# Designing a minibinder against a Vibrio SDR family oxidoreductase

The target was an oxidoreductase of the short-chain dehydrogenase/reductase (SDR) family from Vibrio, possibly a single domain of the full protein. The site comprised a strand with an edge available for backbone pairing, helices on either side, and nearby loops.

Target sequence: GDPSAPDVLVNNWISSPMPSLIGDQPVSGFINDLSSMATTLFAFGQISAERLREEDKEGVIVNVISHDDFHDVSGLESANSMITGFTHSWAKELTPFGIRVGGVVPAIHNSDGKLNRCHWAQLQDELTRTTEYIVSNDYFSGRVVAAEV

Starting minibinder, 93 residues: EKIYKPIGALFGFQDADDDDDPKIIFGTFVYDLDKDIVTITDNKGKKSKYKVKRKRRKDIVVELNAKDEDGDDKLTLAIAIMPDEDDEIEVDD

A model of the two together, with the target as the first chain:
């Protein structure tokens, strides 16, 4: 038979950030980026929920942004907002089944609106630690935490 | 050489909050279609290799059930395939 559904599912977005509003980015580029992110995250969310529900298992889904190449703060904030919306909505839908949904996003530095490249390794460690925190805390659901370095 | 780099990944593991330490890995993913090996390179350059045991596809998602080379750790991984990248991945059933 098939192996048991996992208790923990990490829905990891690792592609490029959303484009800037002010730049010369064509609308078709924005549509492609938005569609790719939304479709991927939703498809993974569906599979995660289906696997747990099919076996009547409690569990946790953690939505994570781990991409390090954000060109500006607005691209990162847009991706964070999408993750936050999915996390809130899915948590409400899945709570009756004993399934928690949390989120982890990179913190935004306000010195120049851009992340420092030399902090990338530390950021990945913080994403891991924060994800492990969410997994270990049964009361955590419907919330998104910024990983700080 | 048939190497695929997914734009998103879904990890699954068992009993993460009991006695076992969870193995949550962020980094670069490559899937070697010829060898059926997923290699994850973390942000410190450490590579972890998992042999794919089963592949299933639903729409844009390819589910991979994999184990490390010793077979002790299980990795349930899903990758997203956009239409312009999908002609090289074969699946079970």
């Amino acid at each position: 038979g098939d192996p048991s559904a996992p208790d923990v599912l990490v829905n990891n977005w690792i592609s490029s950030p959303m484009p800037s509003l002010i730049g010369d980015q064509p609308v078709s580029g924005f549509i492609n980026d938005l569609s790719s992110m939304a479709t991927t995250l939703f498809a993974f969310g569906q599979i995660s929920a289906e696997r747990l529900r099919e076996e009547d298992k409690e569990g946790v889904i953690v939505n994570v942004i781990s991409h390090d190449d954000f060109h500006d703060v607005s691209g990162l904030e847009s991706a964070n907002s999408m993750i936050t919306g999915f996390t809130h909505s899915w948590a409400k839908e899945l709570t009756p089944f004993g399934i928690r949904v949390g989120g982890v996003v990179p913190a935004i530095h306000n010195s120049d609106g851009k992340l420092n490249r030399c902090h990338w390794a530390q950021l990945q460690d913080e994403l891991t630690r924060t994800t492990e925190y969410i997994v270990s805390n049964d009361y955590f659901s419907g919330r998104v935490v910024a990983a700080e370095v | 050489e048939k190497i695929y780099k997914p734009i998103g990944a879904l990890f699954g593991f068992q009993d993460a909050d009991d006695d076992d330490d969870p193995k949550i890995i962020f980094g670069t993913f490559v899937y070697d279609l010829d060898k059926d090996i997923v290699t994850i390179t973390d942000n410190k350059g450490k590579k972890s290799k998992y042999k794919v045991k089963r592949k299933r596809r639903k729409d844009i998602v390819v589910e991979l059930n994999a184990k490390d080379e010793d077979g002790d750790d299980k990795l349930t991984l899903a990758i997203a395939i956009m239409p312009d990248e999908d002609d090289e991945i074969e699946v079970d059933d």

At the start, the binder's first strand paired with the target between D7 and S15. Binder V61, A78 and A80 lay against the helix bearing target T40, F44 and I47, while binder F26 reached toward target L127 and T128 on another helix.

All structures here were modeled, so every effect on binding is a prediction, not a measurement. Each step applied swaps to the current lead, initially the starting design, and was judged against it.

## 1. N43F and A78M

With N43F and A78M, the complex was predicted to be more tightly bound. Binder loop residue N43 had touched target A121 and Q124 and hydrogen-bonded to the A121 backbone. The phenylalanine lay against target S66, H67, W120 and Q124, with a backbone hydrogen bond to Q124. On the binder's sixth strand, M78 kept the contact with target F44 and reached I47. Either larger side chain could have helped by burying nonpolar surface. Both entered the current lead.

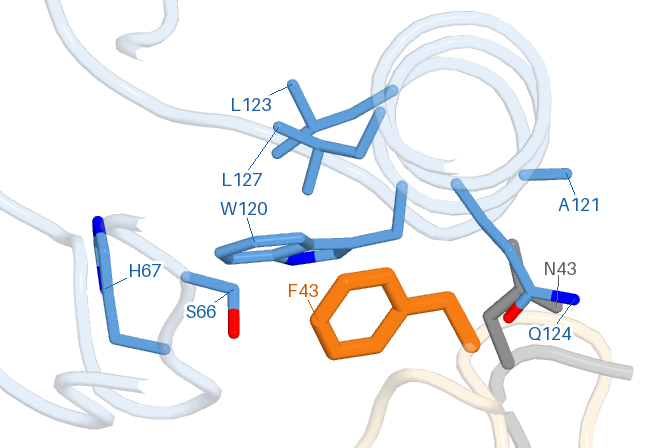
N43F near target S66, H67, W120 and Q124, with the old side chain gray, the new one orange and target residues blue. Throughout, dashed lines are the polar contacts of just the one model drawn; only those that persist from model to model count as bonds in the text.

## 2. F11G and I60N

F11G with I60N received an unfavorable prediction for binding. Binder F11 had paired with the target V10 backbone and rested against N12, whereas glycine hardly met V10. Binder loop residue 60 gave up its packing on target A43. Neighboring strand contacts also disappeared, perhaps because glycine favors strands poorly. The pair was dropped.

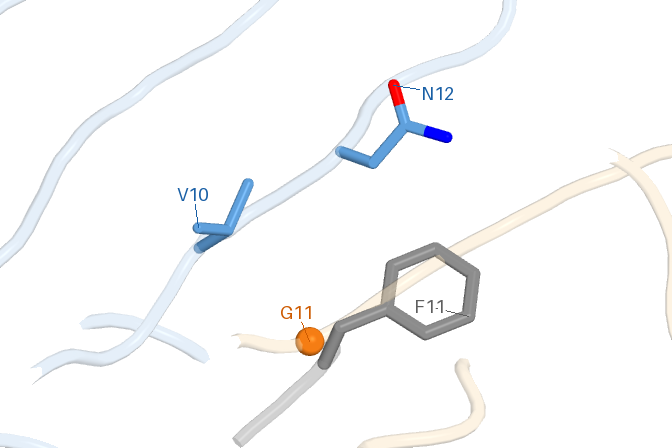
F11G beside target V10 and N12.

## 3. F43I and E63H

Carrying F43I and E63H, the binder was expected to bind less readily. The swaps removed the ring beside target W120 and the acid that paired with target R51. Either loss could have mattered, but the variant could not be placed reliably, so its contacts were unknown. The current lead stayed.

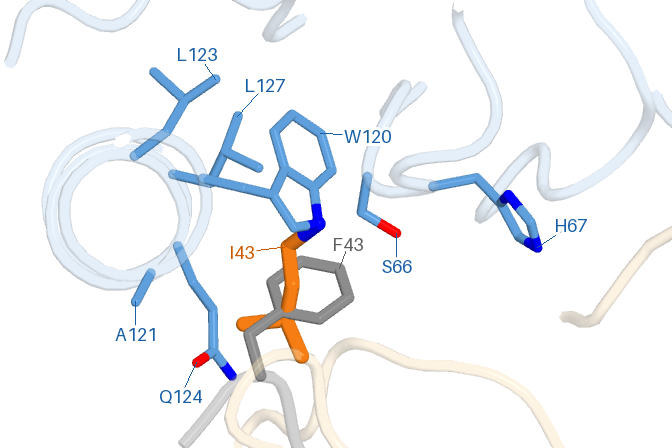
F43I near target H67, W120 and Q124.

## 4. P22Y and I60L

Against the current lead, the P22Y and I60L variant ranked about equally for predicted binding. Binder loop residue 22, previously without a lasting contact, now lay against target V8 and V135. Leucine at binder position 60 lost the contact with target A43. A gain may have offset a loss, or neither mattered much. Neither swap was kept.

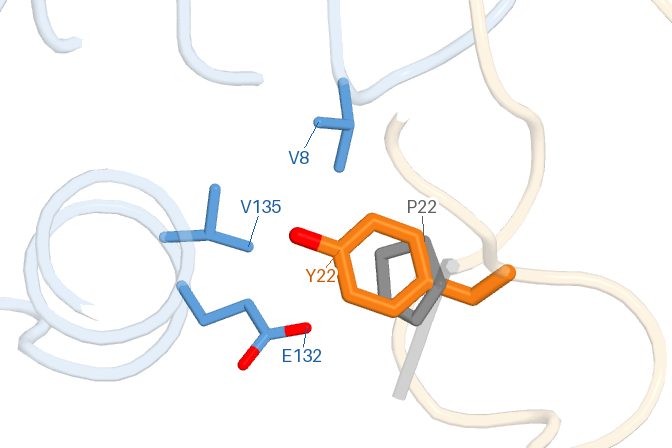
P22Y near target V8 and V135.

## 5. F26L and T28K

With F26L and T28K, the modeled complex seemed about as tightly bound. Like phenylalanine, leucine at binder position 26 covered target V64, L127 and T128, though it traded V10 for N12. On the second strand, K28 added a salt bridge to an existing contact with target D68, while binder D42 lost target Q124. The nonpolar patch apparently tolerated leucine, but the current lead was unchanged.

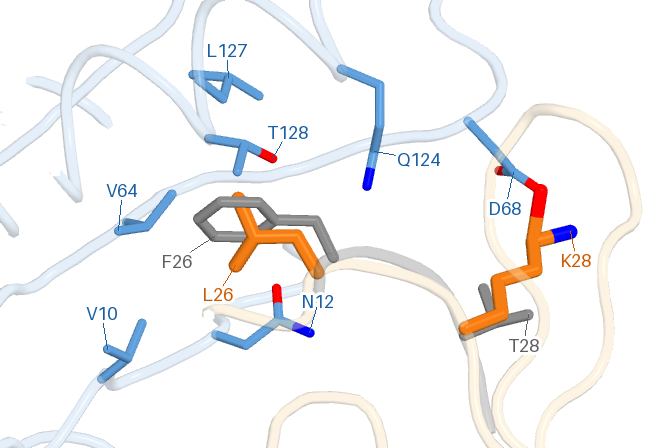
F26L and T28K near target V64, D68, L127 and T128.

## 6. K58E and E63D

For K58E with E63D, the computed effect on binding was strongly unfavorable. Binder K58 and E63, on adjacent strands, had formed salt bridges with target E50 and R51. One swap reversed a complementary charge and the other shortened an acid's reach. These were plausible causes, though no dependable binding arrangement emerged to check them. Both were discarded.

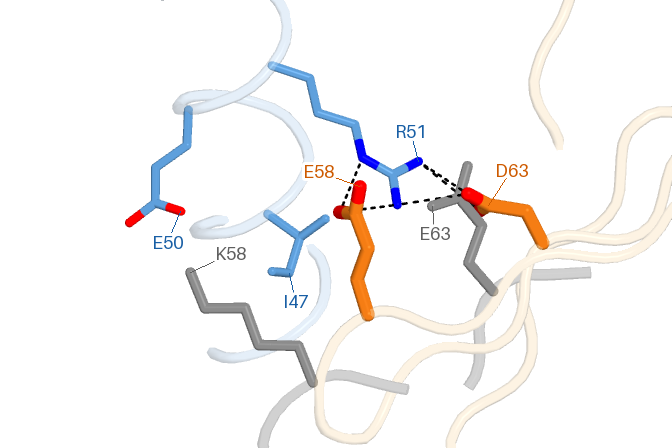
K58E and E63D near target E50 and R51.

## 7. I7K

After I7K, the binder was predicted to bind more readily. This first-strand position kept its backbone pairing with target I14, while the lysine lay along target W13 and hydrogen-bonded to S16. Lysine's long carbon chain and polar tip probably suited a spot with both an aromatic ring and a hydroxyl. Binder Q14 and D15 also regained hydrogen bonds at the strand's far end. I7K joined the current lead.

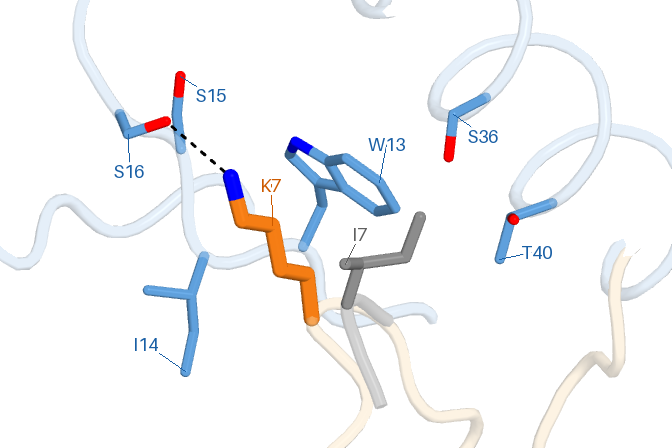
I7K beside target W13, I14 and S16.

## 8. F11Q and D42N

The F11Q and D42N variant ranked far below the current lead for predicted binding. Binder residue 11 lost its backbone pairing with target V10 and its contact with N12. On the third strand, D42 had hydrogen-bonded to target Q124, but neutral asparagine held no stable contact. The binder shifted, and its K7 left target W13 and I14. The two effects could not be separated, and the pair was dropped.

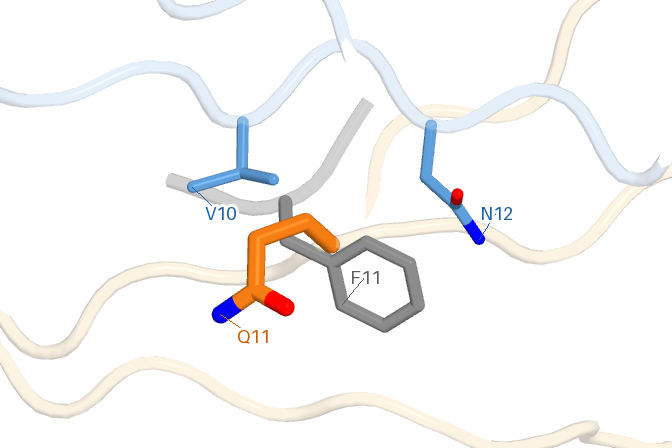
F11Q beside target V10 and N12.

## 9. F26Y and K44R

With F26Y and K44R, the modeled complex seemed much more loosely bound. Binder Y26 still covered target V64, L127 and T128 and added V10. Binder R44 kept the loop's salt bridge to target D125 but lost A121. Farther away, binder K7 and A9 lost their strand pairing. Burying a hydroxyl may have been costly, though the local contacts hardly explained so large a fall. Neither swap was kept.

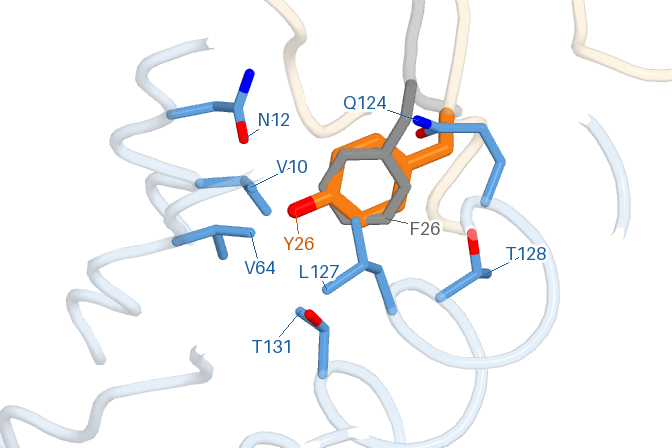
F26Y near target V10, V64, L127 and T128.

## 10. G12S and I79M

G12S with I79M drew a strongly unfavorable binding prediction. Binder G12 had only grazed the target, whereas serine pressed against target P6 and L9 and hydrogen-bonded to the V8 backbone. Binder residue 79 remained marginal to target F44. Binder F13, Q14 and D15 each lost a hydrogen bond, suggesting that the added side chain crowded the strand junction. The current lead stood.

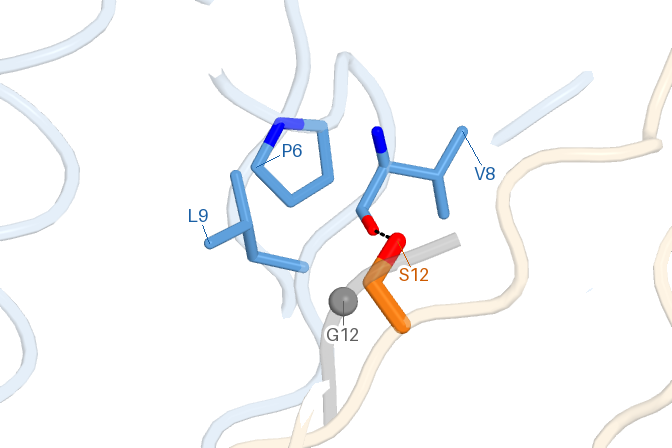
G12S beside target P6, V8 and L9.

## 11. K58R

With K58R alone, the binder was expected to bind less readily. Arginine preserved the salt bridge to target E50 and added contact with I47, but binder Q14 and D15 lost hydrogen bonds to target A5 and D7. The bulkier group may have nudged the binder, so matching charge was apparently not enough. Lysine was retained.

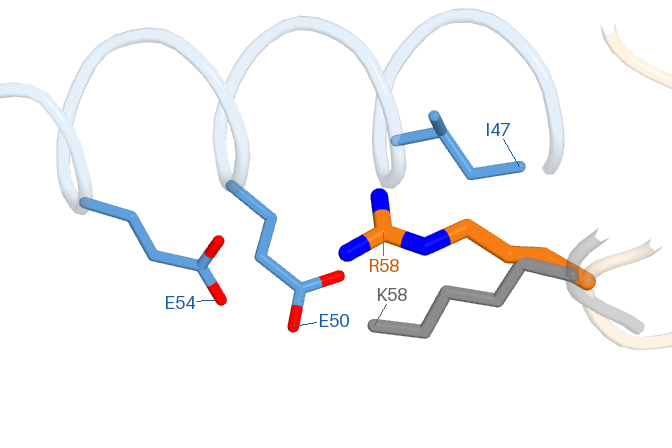
K58R near target I47 and E50.

## 12. I60V

The I60V variant ranked far lower than the current lead for computed binding. Binder I60 had rested on target A43, while the shorter valine only brushed T39 and A43. Binder K7 and F13 also lost backbone pairing. Since leucine had lost A43 in step 4 without an overall penalty, that contact alone did not explain the result. Isoleucine stayed.

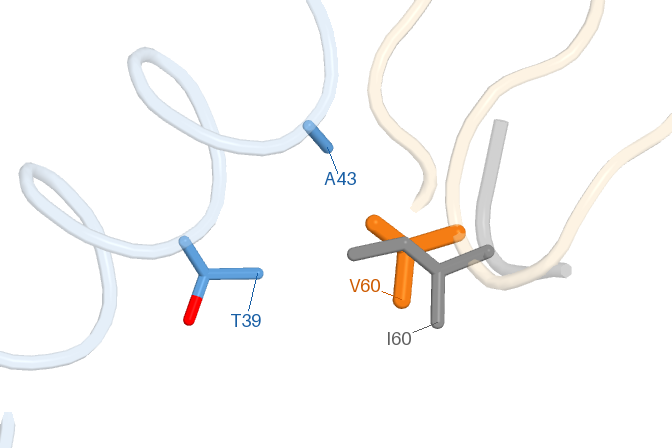
I60V near target T39 and A43.

## 13. R56H and E63L

With R56H and E63L, the complex was predicted to be much more loosely bound. At binder position 56, on the fourth strand, a salt bridge to target D2 became a hydrogen bond. Binder L63 touched target P3 but could not pair with R51 as glutamate had. The binder moved, and its K7 and A9 came unpaired. Lost charge pairing probably outweighed the new packing, and both swaps were discarded.

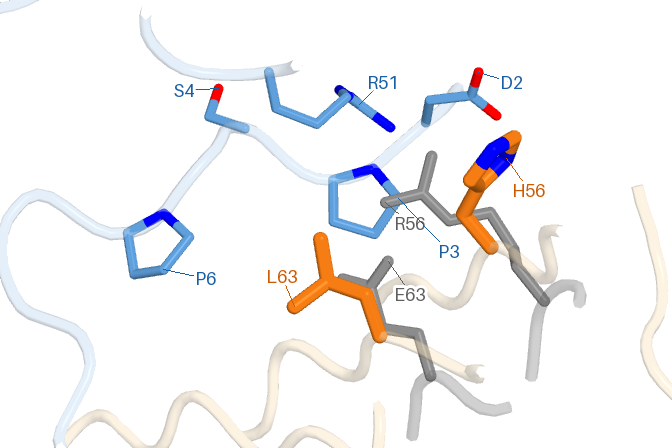
R56H and E63L near target D2, P3 and R51.

## 14. L10N and D15R

The prediction for L10N with D15R was unfavorable. Binder L10 had nestled among target L9, V10, N11 and F44, a largely nonpolar setting ill suited to asparagine, which met only T40. R15 removed a like-charge pairing with target D7 but also lost the backbone hydrogen bond to it. Strand pairing frayed at both ends, and the current lead was kept.

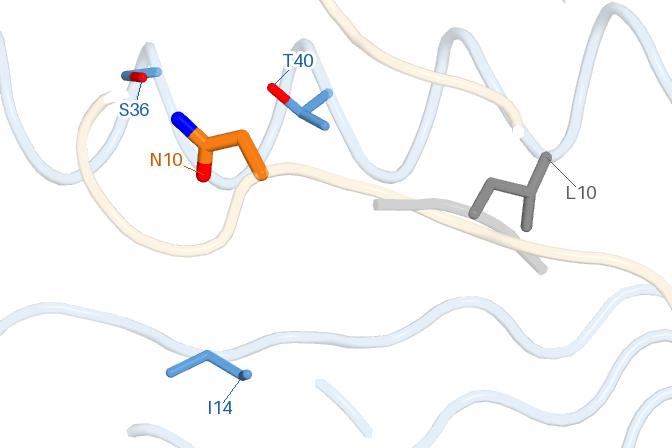
L10N near target I14, S36 and T40, with the old binder laid onto the new pose.

## 15. Q14L and D15A

Given Q14L and D15A, the binder was predicted to bind less readily. Binder Q14 had hydrogen-bonded to target K57 and the S4 and A5 backbone, which a leucine side chain cannot do. Binder residue 15 lost its hold on target D7. The binder shifted, suggesting that this polar loop helped position the strand before it. Neither swap was adopted.

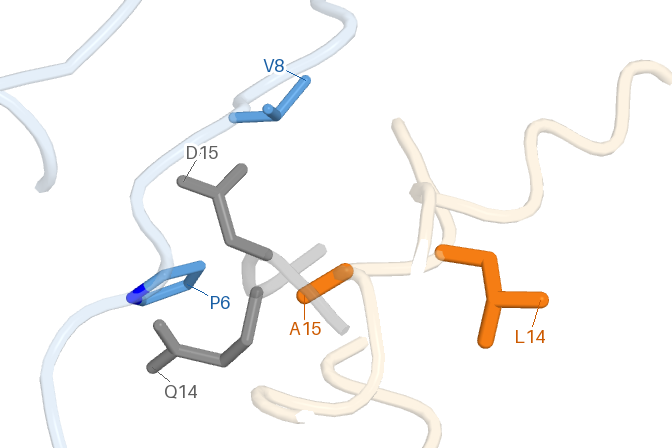
Q14L and D15A near target P6 and V8, with the old binder laid onto the new pose.

## 16. F26N

The F26N variant ranked below the current lead for modeled binding. Asparagine hydrogen-bonded to target Q124 but abandoned V64, L127 and T128, while binder D42 lost its own bond to Q124. A small polar group was probably a poor exchange for covering this nonpolar patch. Phenylalanine remained.

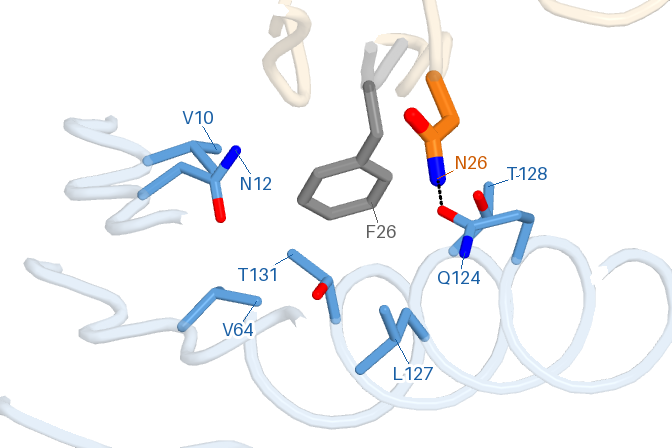
F26N near target V64, Q124, L127 and T128.

## 17. I60V and A80F

With I60V and A80F, the modeled complex seemed far more loosely bound. Valine again only skimmed target T39 and A43. Binder A80 had fitted against target T40 and F44, while phenylalanine touched only T40. The binder shifted and lost strand pairing. The ring may have been too large, but I60V alone had already brought a large predicted loss. Both were dropped.

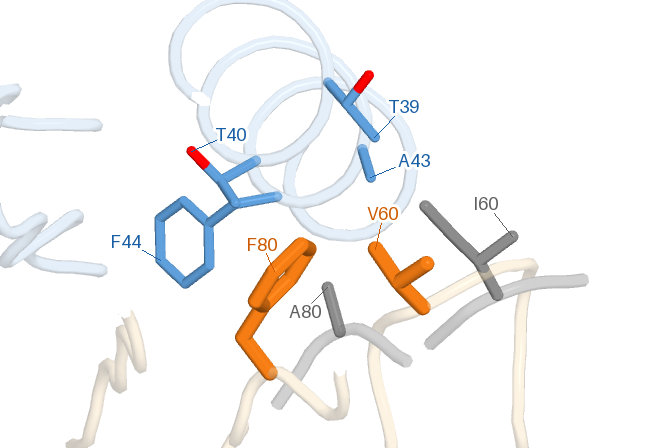
A80F and I60V near target T39, T40, A43 and F44.

## 18. F11Q and T28K

F11Q with T28K received a favorable prediction for binding. Binder Q11 lost the packing on target N12 but this time kept the backbone pairing with V10. Binder residue 28 had grazed target I14, and lysine also brushed D68 without a salt bridge. Elsewhere, binder F26 gained target N12 and binder K58 gained I47. These modest changes did not clearly explain the gain, and neither swap was tested alone. Still, glutamine was evidently tolerable, casting suspicion on D42N, or its combination with F11Q, in step 8. Both swaps joined the current lead.

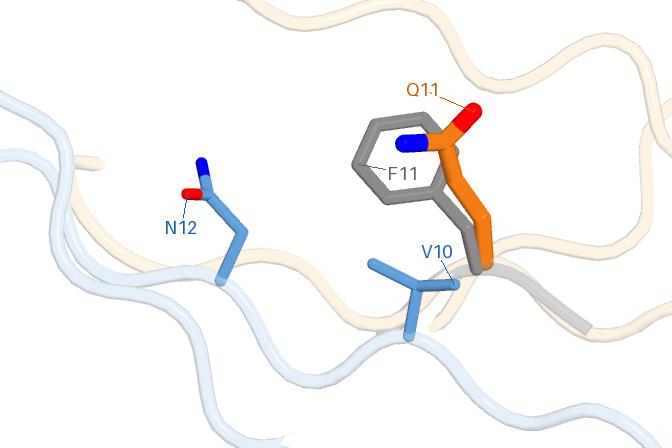
F11Q beside target V10 and N12.

## What the target wants from a binder

The best design carried I7K, F11Q, T28K, N43F and A78M. It was predicted to bind far better than the start, with a confidently modeled interface.

Final sequence: EKIYKPKGALQGFQDADDDDDPKIIFGKFVYDLDKDIVTITDFKGKKSKYKVKRKRRKDIVVELNAKDEDGDDKLTLMIAIMPDEDDEIEVDD

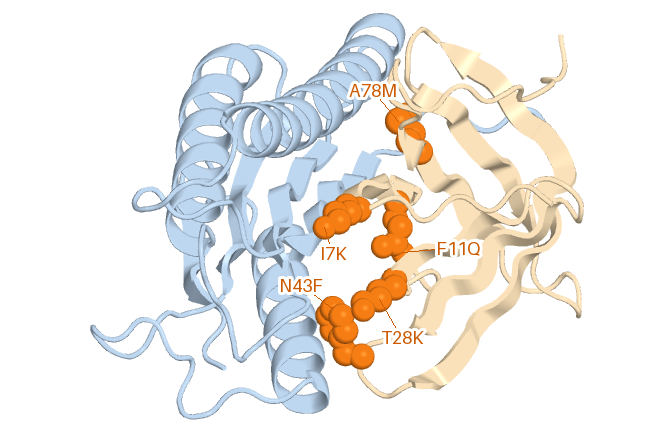
The whole final complex, with the target pale blue, the binder pale orange and side chains that differ from the start as orange spheres.

The predictions favored, above all, unbroken backbone pairing between binder residues 7 to 15 and the target's strand, which frayed in many weaker variants. Along this stretch they favored lysine at 7 beside target W13 and S16, leucine at 10 against F44, glycine at 12 and polar residues at 14 and 15. Position 11 needed no aromatic ring.

On the flanks, they favored a hydrophobic binder residue at 26 over target V64 and L127, phenylalanine at 43 beside W120, and I60, V61, M78 and a small A80 along the helix bearing F44. Binder K58, E63, K44 and D42 complemented target E50, R51, D125 and Q124, respectively.

The clearest swaps to avoid, each tested alone, were F26N, K58R and I60V. Paired swaps also argued, less directly, against removing charge partners or adding bulk at binder positions 12 and 80. New local contacts generally did not pay when the modeled strand pairing was lost.